# Reshaping a minibinder for a KEOPS complex subunit

The target is a KEOPS complex subunit from Candidatus Bathyarchaeota.

Target sequence: MKVEGKIEVKFRDGRVAEAVVRAVSPDNKPAPEGVTVETWRSRRKLLGLIKCSRGVETFLSTLDDLLSSVQTAERALEMLKGEARKG

Starting minibinder: NDIETEVERAPDGRTVVRATAPGKPPVYVVDGPPIEGLTIEIRVDGVPIPVIWKGFDSLEDQIEFARRVLQ

Folding the sequences together gives this model.
């Protein structure tokens, strides 16, 4: 069984998209055996490609990990921008 | 109606509803935290399948959503 997933997350601006892609890059987090994860930016979007040969359950777990990392990175960037706005 | 639903729990405890109907590809609806701007396209052995990832208030809402998608 081979599962392939294409993911898109659209952000409000390209700087956020770039920062998030860098934070969740597969080069920083090696994929499990039987799974490949590729992420990149196109304009204001994070694009992802997940390929899994270990079944749908493993694919969904990998997808959840990626999306959780995206949310964490986005939240961290929001906090930094909120601090800068105090002036 | 001819729509069947199955509920299963993923290894991470997430609830997945699989909806099927004769002559239609299956639909998977996963209960998870919503992410704004998210689009997912999934293929299993080259066959595109709908996998919908969104938050639900209850299992009943999740099942009803899966049925509506197949209609």
């Amino acid at each position: 069984m081979k599962v392939e997933g294409k993911i898109e997350v659209k952000f409000r601006d390209g700087r956020v998209a770039e920062a998030v892609v860098r934070a969740v890059s597969p080069d920083n987090k090696p994929a499990p055996e039987g799974v490949t994860v590729e992420t990149w930016r196109s304009r204001r979007k994070l694009l992802g490609l997940i390929k899994c040969s270990r079944g749908v359950e493993t694919f969904l777990s990998t997808l959840d990990d990626l999306l959780s990392s995206v949310q964490t990175a986005e939240r961290a960037l929001e906090m930094l921008k909120g601090e800068a706005r105090k002036g | 109606n001819d729509i069947e639903t199955e509920v299963e729990r993923a290894p991470d405890g997430r609830t997945v509803v699989r909806a099927t109907a004769p002559g239609k590809p299956p639909v998977y609806v996963v209960d998870g935290p919503p992410i704004e701007g998210l689009t997912i396209e999934i293929r299993v052995d080259g066959v595109p399948i709908p996998v919908i990832w969104k938050g639900f208030d209850s299992l009943e809402d999740q099942i009803e959503f899966a049925r509506r998608v197949l209609q």

All structures and substitution effects here come from computer predictions, not measurements.

## 1. A10L

Problem: Binder A10, on the first strand, has no steady contact with the target. Does A10L leave binding better or worse than in the starting design?

Solution: Far better, by prediction. L10 packs against L60, S61 and D64 on a target helix, and binder I40 now meets target L63. Leucine probably covers surface that alanine is too short to reach. This mutant becomes the parent sequence.

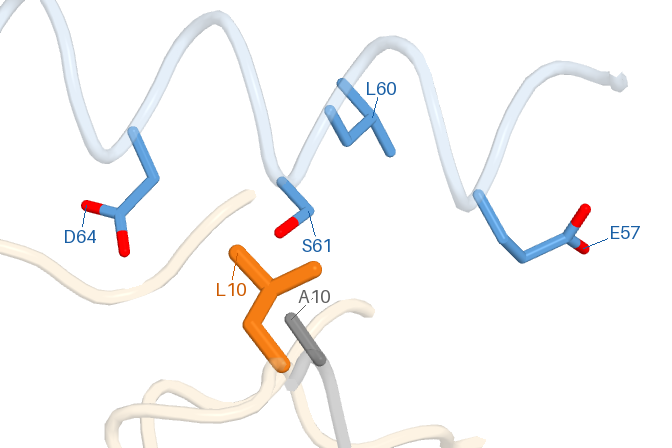
A10L beside target E57, L60, S61 and D64, with the old binder laid onto the new pose (old side chain gray, new one orange, target residues blue). Dashes in these pictures mark polar contacts in a single prediction; a bond that most other predictions lack is treated as absent in the text.

## 2. L38S, I40F and W53K

Problem: Binder L38 rests on target L67, I40 on target L63, and W53 on both leucines and target D64. Are L38S, I40F and W53K together neutral for binding?

Solution: No, they are predicted to be very detrimental. F40 reaches target I7, L63 and L67, and K53 forms a salt bridge with target D64, but S38 only grazes the target. The new contacts may not repay taking two hydrophobic side chains off L67. The parent sequence stays.

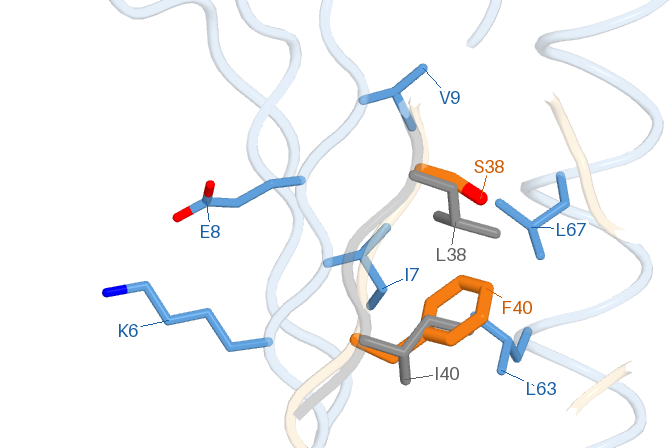
I40F and L38S with target K6, I7, E8, V9, L63 and L67.

## 3. D12S

Problem: Binder loop residue D12 sits close to target D64, and both are negative. Does D12S affect binding?

Solution: It doesn't appear to in the prediction. S12 replaces the like-charge pairing with a hydrogen bond to D64. That looks favorable, but an exposed hydrogen bond competes with water and may be worth little. The substitution is not kept.

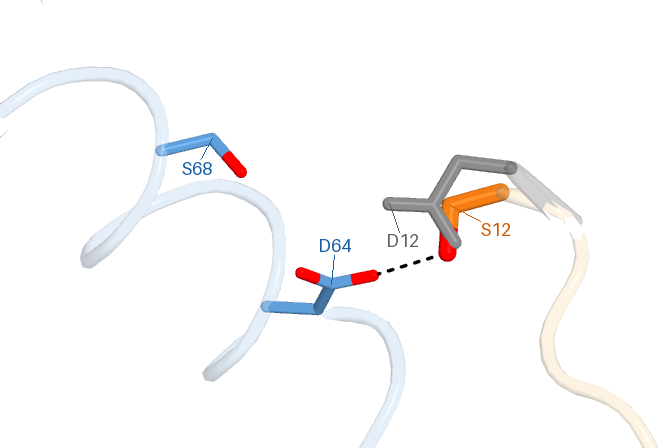
D12S with target D64 and S68.

## 4. E8F and D12S

Problem: Binder E8, on the first strand, lies against the similarly charged target E57, while D12 neighbors target D64. What's the likely effect of E8F with D12S?

Solution: Likely no real change in predicted binding. F8 still rests on E57, and S12 hydrogen-bonds to D64. Both like-charge pairings are gone, which suggests they cost little. The parent sequence is unchanged.

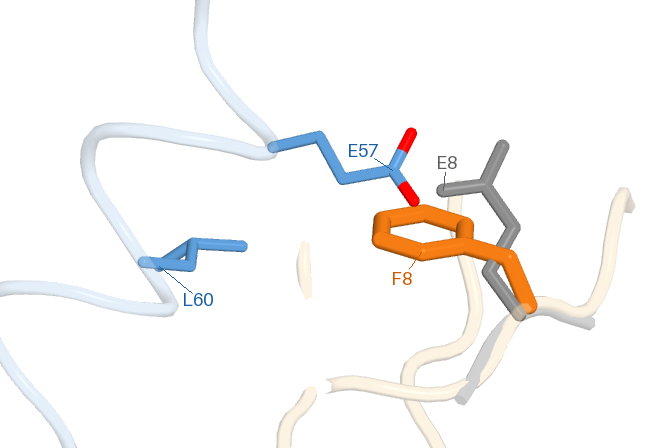
E8F with target E57 and L60.

## 5. L38R and E41H

Problem: On the binder's fourth strand, L38 contacts target L67, and E41 shares a backbone hydrogen bond with target K6. Is binding better or worse with L38R and E41H?

Solution: Predicted binding is far worse, and the pair is dropped. The binder cannot be placed reliably, so its new contacts are unknown. Forcing arginine's charge against a leucine is a plausible cause, though E41H may contribute.

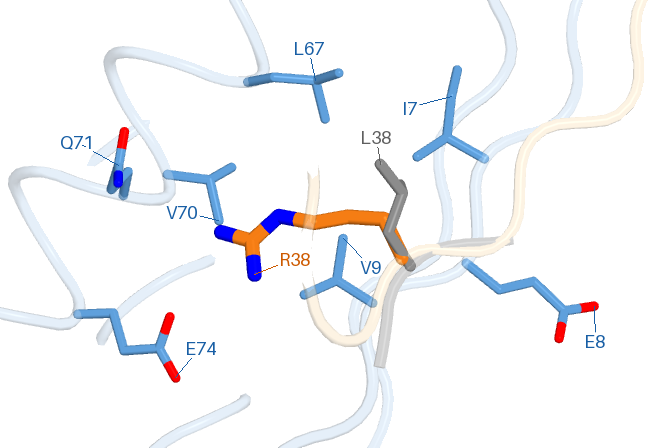
L38R with nearby target residues, including I7, V9, L67 and Q71.

## 6. G37P

Problem: Binder G37, in the loop before the fourth strand, hydrogen-bonds backbone to backbone with target K10. Is G37P a neutral change?

Solution: No, it is computed to be highly detrimental, and no dependable bound arrangement emerges. Proline has no backbone NH to donate and restricts the chain's shape, either of which could spoil the pairing with K10. Glycine stays.

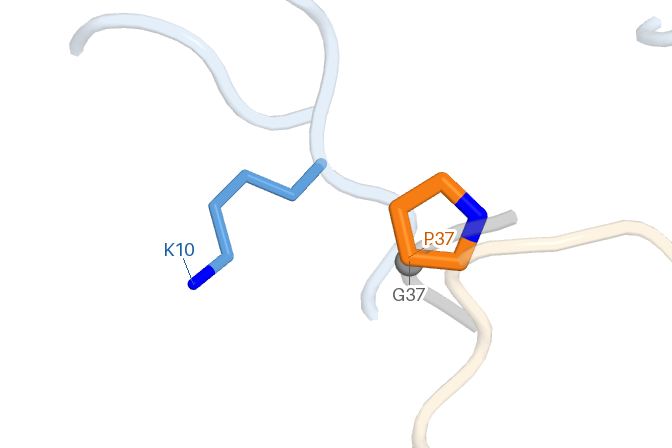
G37P with target K10.

## 7. R43N

Problem: Binder R43, on the fourth strand, pairs with the backbone of target E4. Does R43N affect binding?

Solution: It seems to: predicted binding weakens sharply. N43 keeps the same backbone bond, so the contacts don't explain the loss. Arginine may offer a longer-range attraction to E4, or support the strand better than asparagine does. R43 is retained.

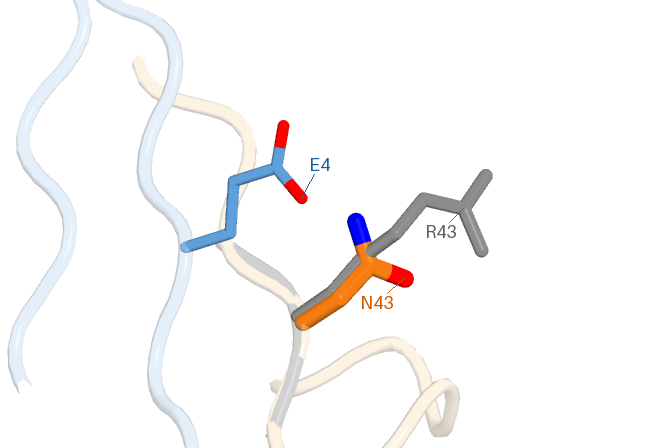
R43N with target E4.

## 8. D12S and V30I

Problem: Binder D12 lies near target D64, and V30, on the third strand, just brushes target L60. What's the likely effect of D12S with V30I?

Solution: A large predicted gain. S12 hydrogen-bonds to D64, and I30 lightly touches target L60 and L63. Binder R14 gains a hydrogen bond to target S68, the binder's P33 backbone gains one to target Q71, and binder V51 meets L60, while binder I40 leaves L63.

Since D12S alone is neutral, V30I seems to make the difference, by itself or together with serine, perhaps by shifting how the binder sits. This mutant is the new parent sequence.

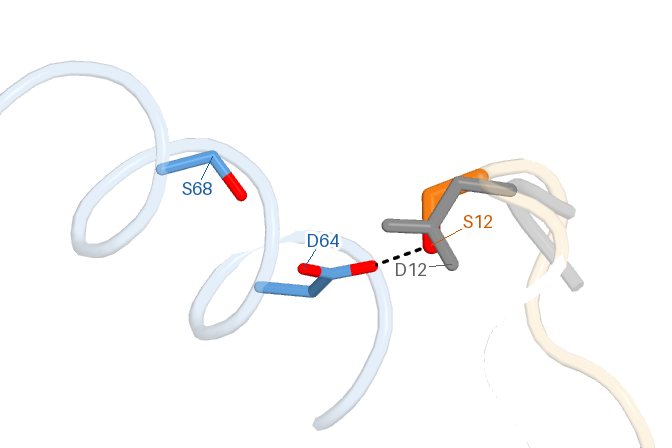
D12S with target D64 and S68.

## 9. I30L, G37D and I42A

Problem: Binder I30 skims target L60 and L63, G37 pairs with target K10, and fourth-strand I42 packs against target G5 and F59. Do I30L, G37D and I42A leave binding better or worse?

Solution: Better, according to the prediction. D37 keeps the backbone bond and also packs against K10, whose positive charge should suit it. A42 still reaches F59, and L30 only grazes L60. Binder L10 and R14 add contacts with the target helix, while binder P11, V51 and W53 lose some. No single substitution can take the credit, and all three enter the parent sequence.

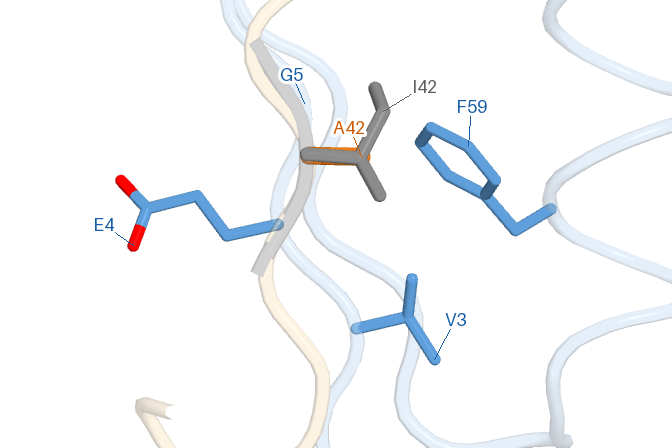
I42A with target V3, E4, G5 and F59.

## 10. E41D, A42M and V51R

Problem: Binder E41 pairs with target K6, A42 sits on target F59, and fifth-strand V51 lies at the fringe of target F59, L60 and L63. Is combining E41D, A42M and V51R neutral?

Solution: No, it is very detrimental to modelled binding and is set aside. D41 keeps its backbone bond and M42 spreads over target V3, V56 and F59, but R51 finds no steady partner. A charge beside that hydrophobic patch may be costly, as may aspartate's poor fit in a strand.

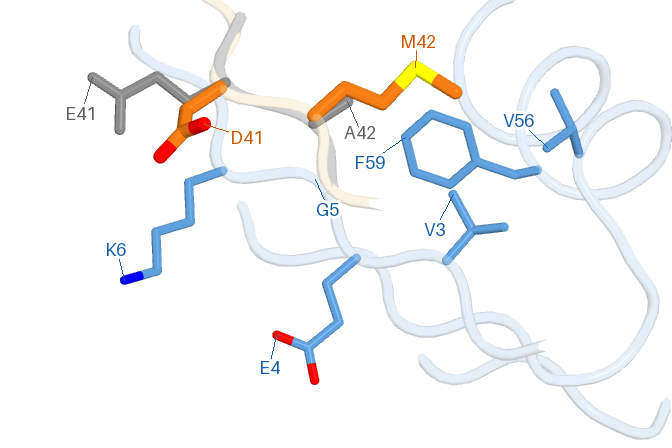
A42M and E41D with target V3, E4, G5, K6, V56 and F59.

## 11. D45L

Problem: Binder loop residue D45 touches target M1 and hydrogen-bonds to the backbone of target K2 through both its backbone and its side chain. Does D45L affect binding?

Solution: Apparently not, as predicted binding is about equal. L45 keeps the backbone bond and packs against M1 and K2, which may offset the lost side-chain bond. The parent sequence keeps D45.

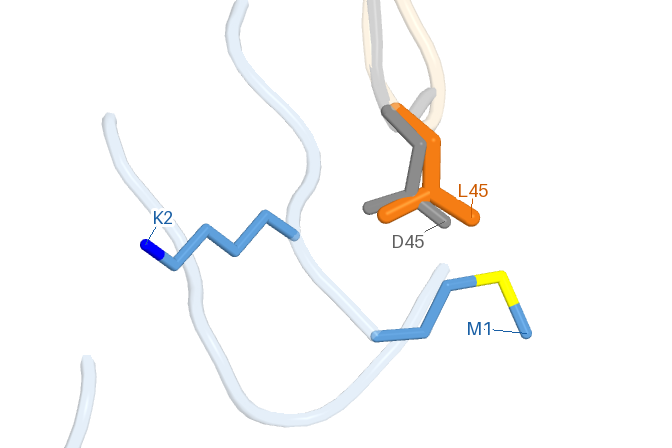
D45L with target M1 and K2.

## 12. A42K, R43A and V51Y

Problem: Binder A42 contacts target F59, R43 pairs with target E4, and V51 skirts target F59, L60 and L63. What's the likely effect of A42K, R43A and V51Y?

Solution: A large predicted loss, with no trustworthy placement of the binder. Removing R43 may hurt, as it does in mutant 7, and lysine seems a poor partner for F59, but the effects cannot be separated. None is carried forward.

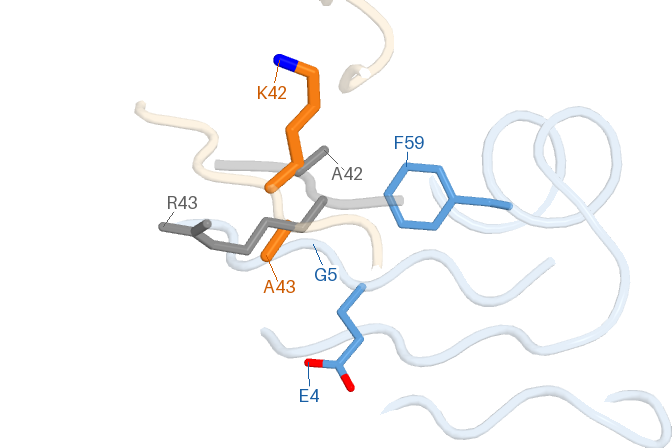
R43A and A42K with target E4, G5 and F59.

## 13. T39Y and W53I

Problem: Binder T39 pairs with the backbone of target E8, and W53, on the fifth strand, leans on target L67. Is binding better or worse with T39Y and W53I?

Solution: Far worse, as modelled. Y39 keeps the backbone bond and adds packing on E8, but I53 hardly reaches L67. Binder L10 also loses target L60 and S61, and binder R14 loses target S68. Tryptophan's bulk may help seat the binder along the helix. The parent sequence stands.

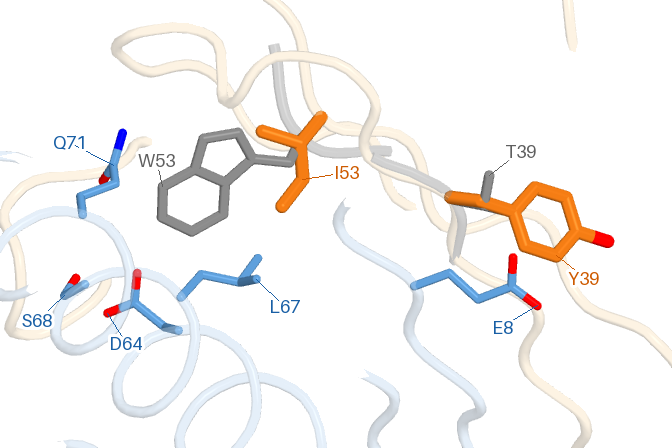
T39Y and W53I with target E8, D64, L67, S68 and Q71.

## 14. R14P and E36I

Problem: Binder R14, on the second strand, forms a salt bridge with target D64 and a hydrogen bond with target S68. Binder loop residue E36 brushes target V9 and K10. Are R14P and E36I neutral together?

Solution: No, they are predicted to be strongly detrimental. P14 touches D64 without either polar interaction, I36 stays peripheral, and binder P33 and P34 lose their backbone bonds to target Q71. Proline may distort the strand as well as remove a useful charge. Both substitutions are discarded.

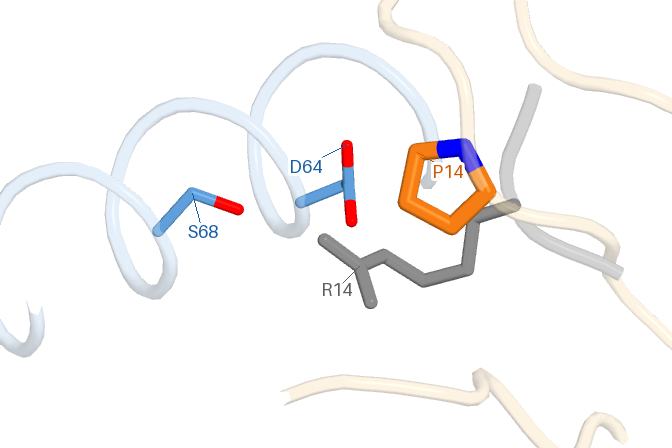
R14P with target D64 and S68.

## 15. E41Q and V44D

Problem: On the fourth strand, binder E41 pairs with target K6, and V44 packs against target M1 and V3. Do E41Q and V44D affect binding?

Solution: They don't appear to in the prediction. Q41 preserves the backbone bond, D44 keeps V3 but loses M1, and binder V51 regains target L60. The end of the strand may be exposed enough to tolerate a charge. The parent sequence is unchanged.

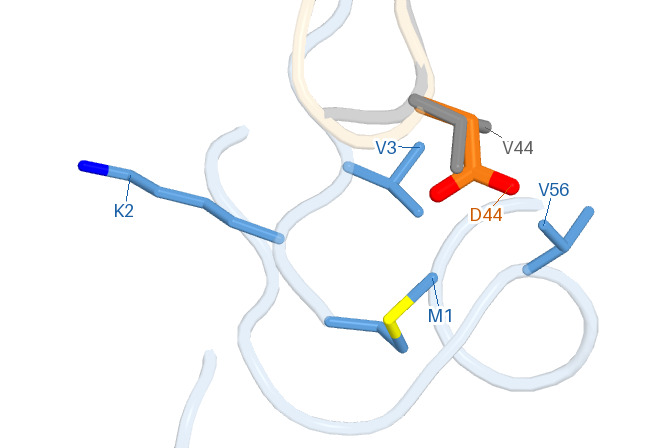
V44D with target M1, K2, V3 and V56.

## 16. R14Q and I40R

Problem: Binder R14 engages target D64 and S68, while I40 makes glancing contact with target K6, L63 and L67. What's the likely effect of R14Q with I40R?

Solution: A steep drop in computed binding, so neither is kept. Q14 rests on D64 but lacks the salt bridge and the bond to S68, and R40 only skims target K6 and I7. Losing the charge at 14 could be responsible, as could adding one near the target's leucines.

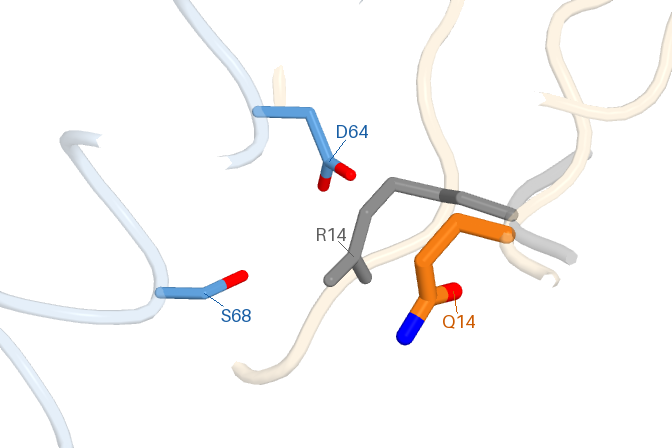
R14Q with target D64 and S68.

## 17. L38G, R43F and V44K

Problem: Binder L38 packs against target L67, R43 pairs with target E4, and V44 contacts target M1 and V3. Do L38G, R43F and V44K leave binding better or worse?

Solution: Far worse, by prediction. F43 keeps the backbone bond and K44 touches target M1, V3 and V56, but G38 has no side chain to offer L67. Binder E36 also comes near the like-charged target E74. Losing L38 and R43 probably matters most, given the earlier mutants. The parent sequence stays.

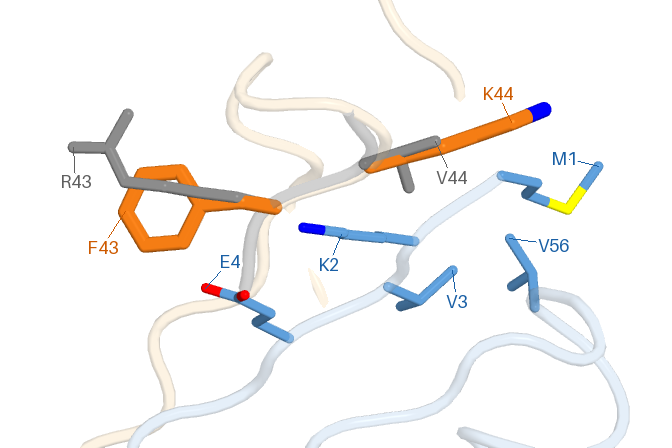
V44K and R43F with target M1, K2, V3, E4 and V56.

## What this target wants from a binder

The best design is mutant 9, predicted to bind far better than the start. It differs from that sequence by A10L, D12S, V30L, G37D and I42A.

Final sequence: NDIETEVERLPSGRTVVRATAPGKPPVYVLDGPPIEDLTIEARVDGVPIPVIWKGFDSLEDQIEFARRVLQ

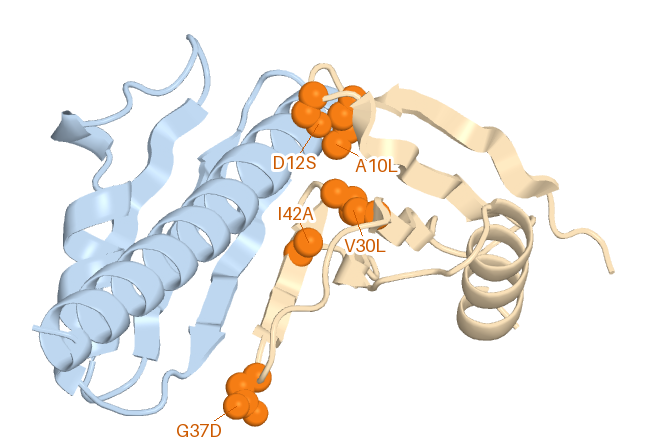
The whole final complex, with the target pale blue, the binder pale orange and side chains that differ from the start as orange spheres.

The predictions favor a binder strand that pairs with the target's own: the backbones of binder residues 37, 39, 41, 43 and 45 bond to target K10, E8, K6, E4 and K2. Aspartate suits position 37, and arginine is favored at 43, although its contacts don't show why. There is some freedom at 41, 44 and 45, where glutamine, aspartate and leucine, respectively, are tolerated.

They also favor hydrophobic cover for the target helix, with binder L10 and Y28 on target L60, binder A42 on target F59, and binder I35, L38 and W53 around target L67. Polar contacts complete the interface: binder S12 and R14 meet target D64, R14 also reaches target S68, and the backbones of binder P33 and P34 bond to target Q71.

The clearest substitutions to avoid are G37P and R43N, each predicted to be very costly alone. Mutants that replace R14, L38 or W53, or put a positive charge at 40, 42 or 51, also fare badly, though those changes appear only in combinations and their individual costs remain uncertain.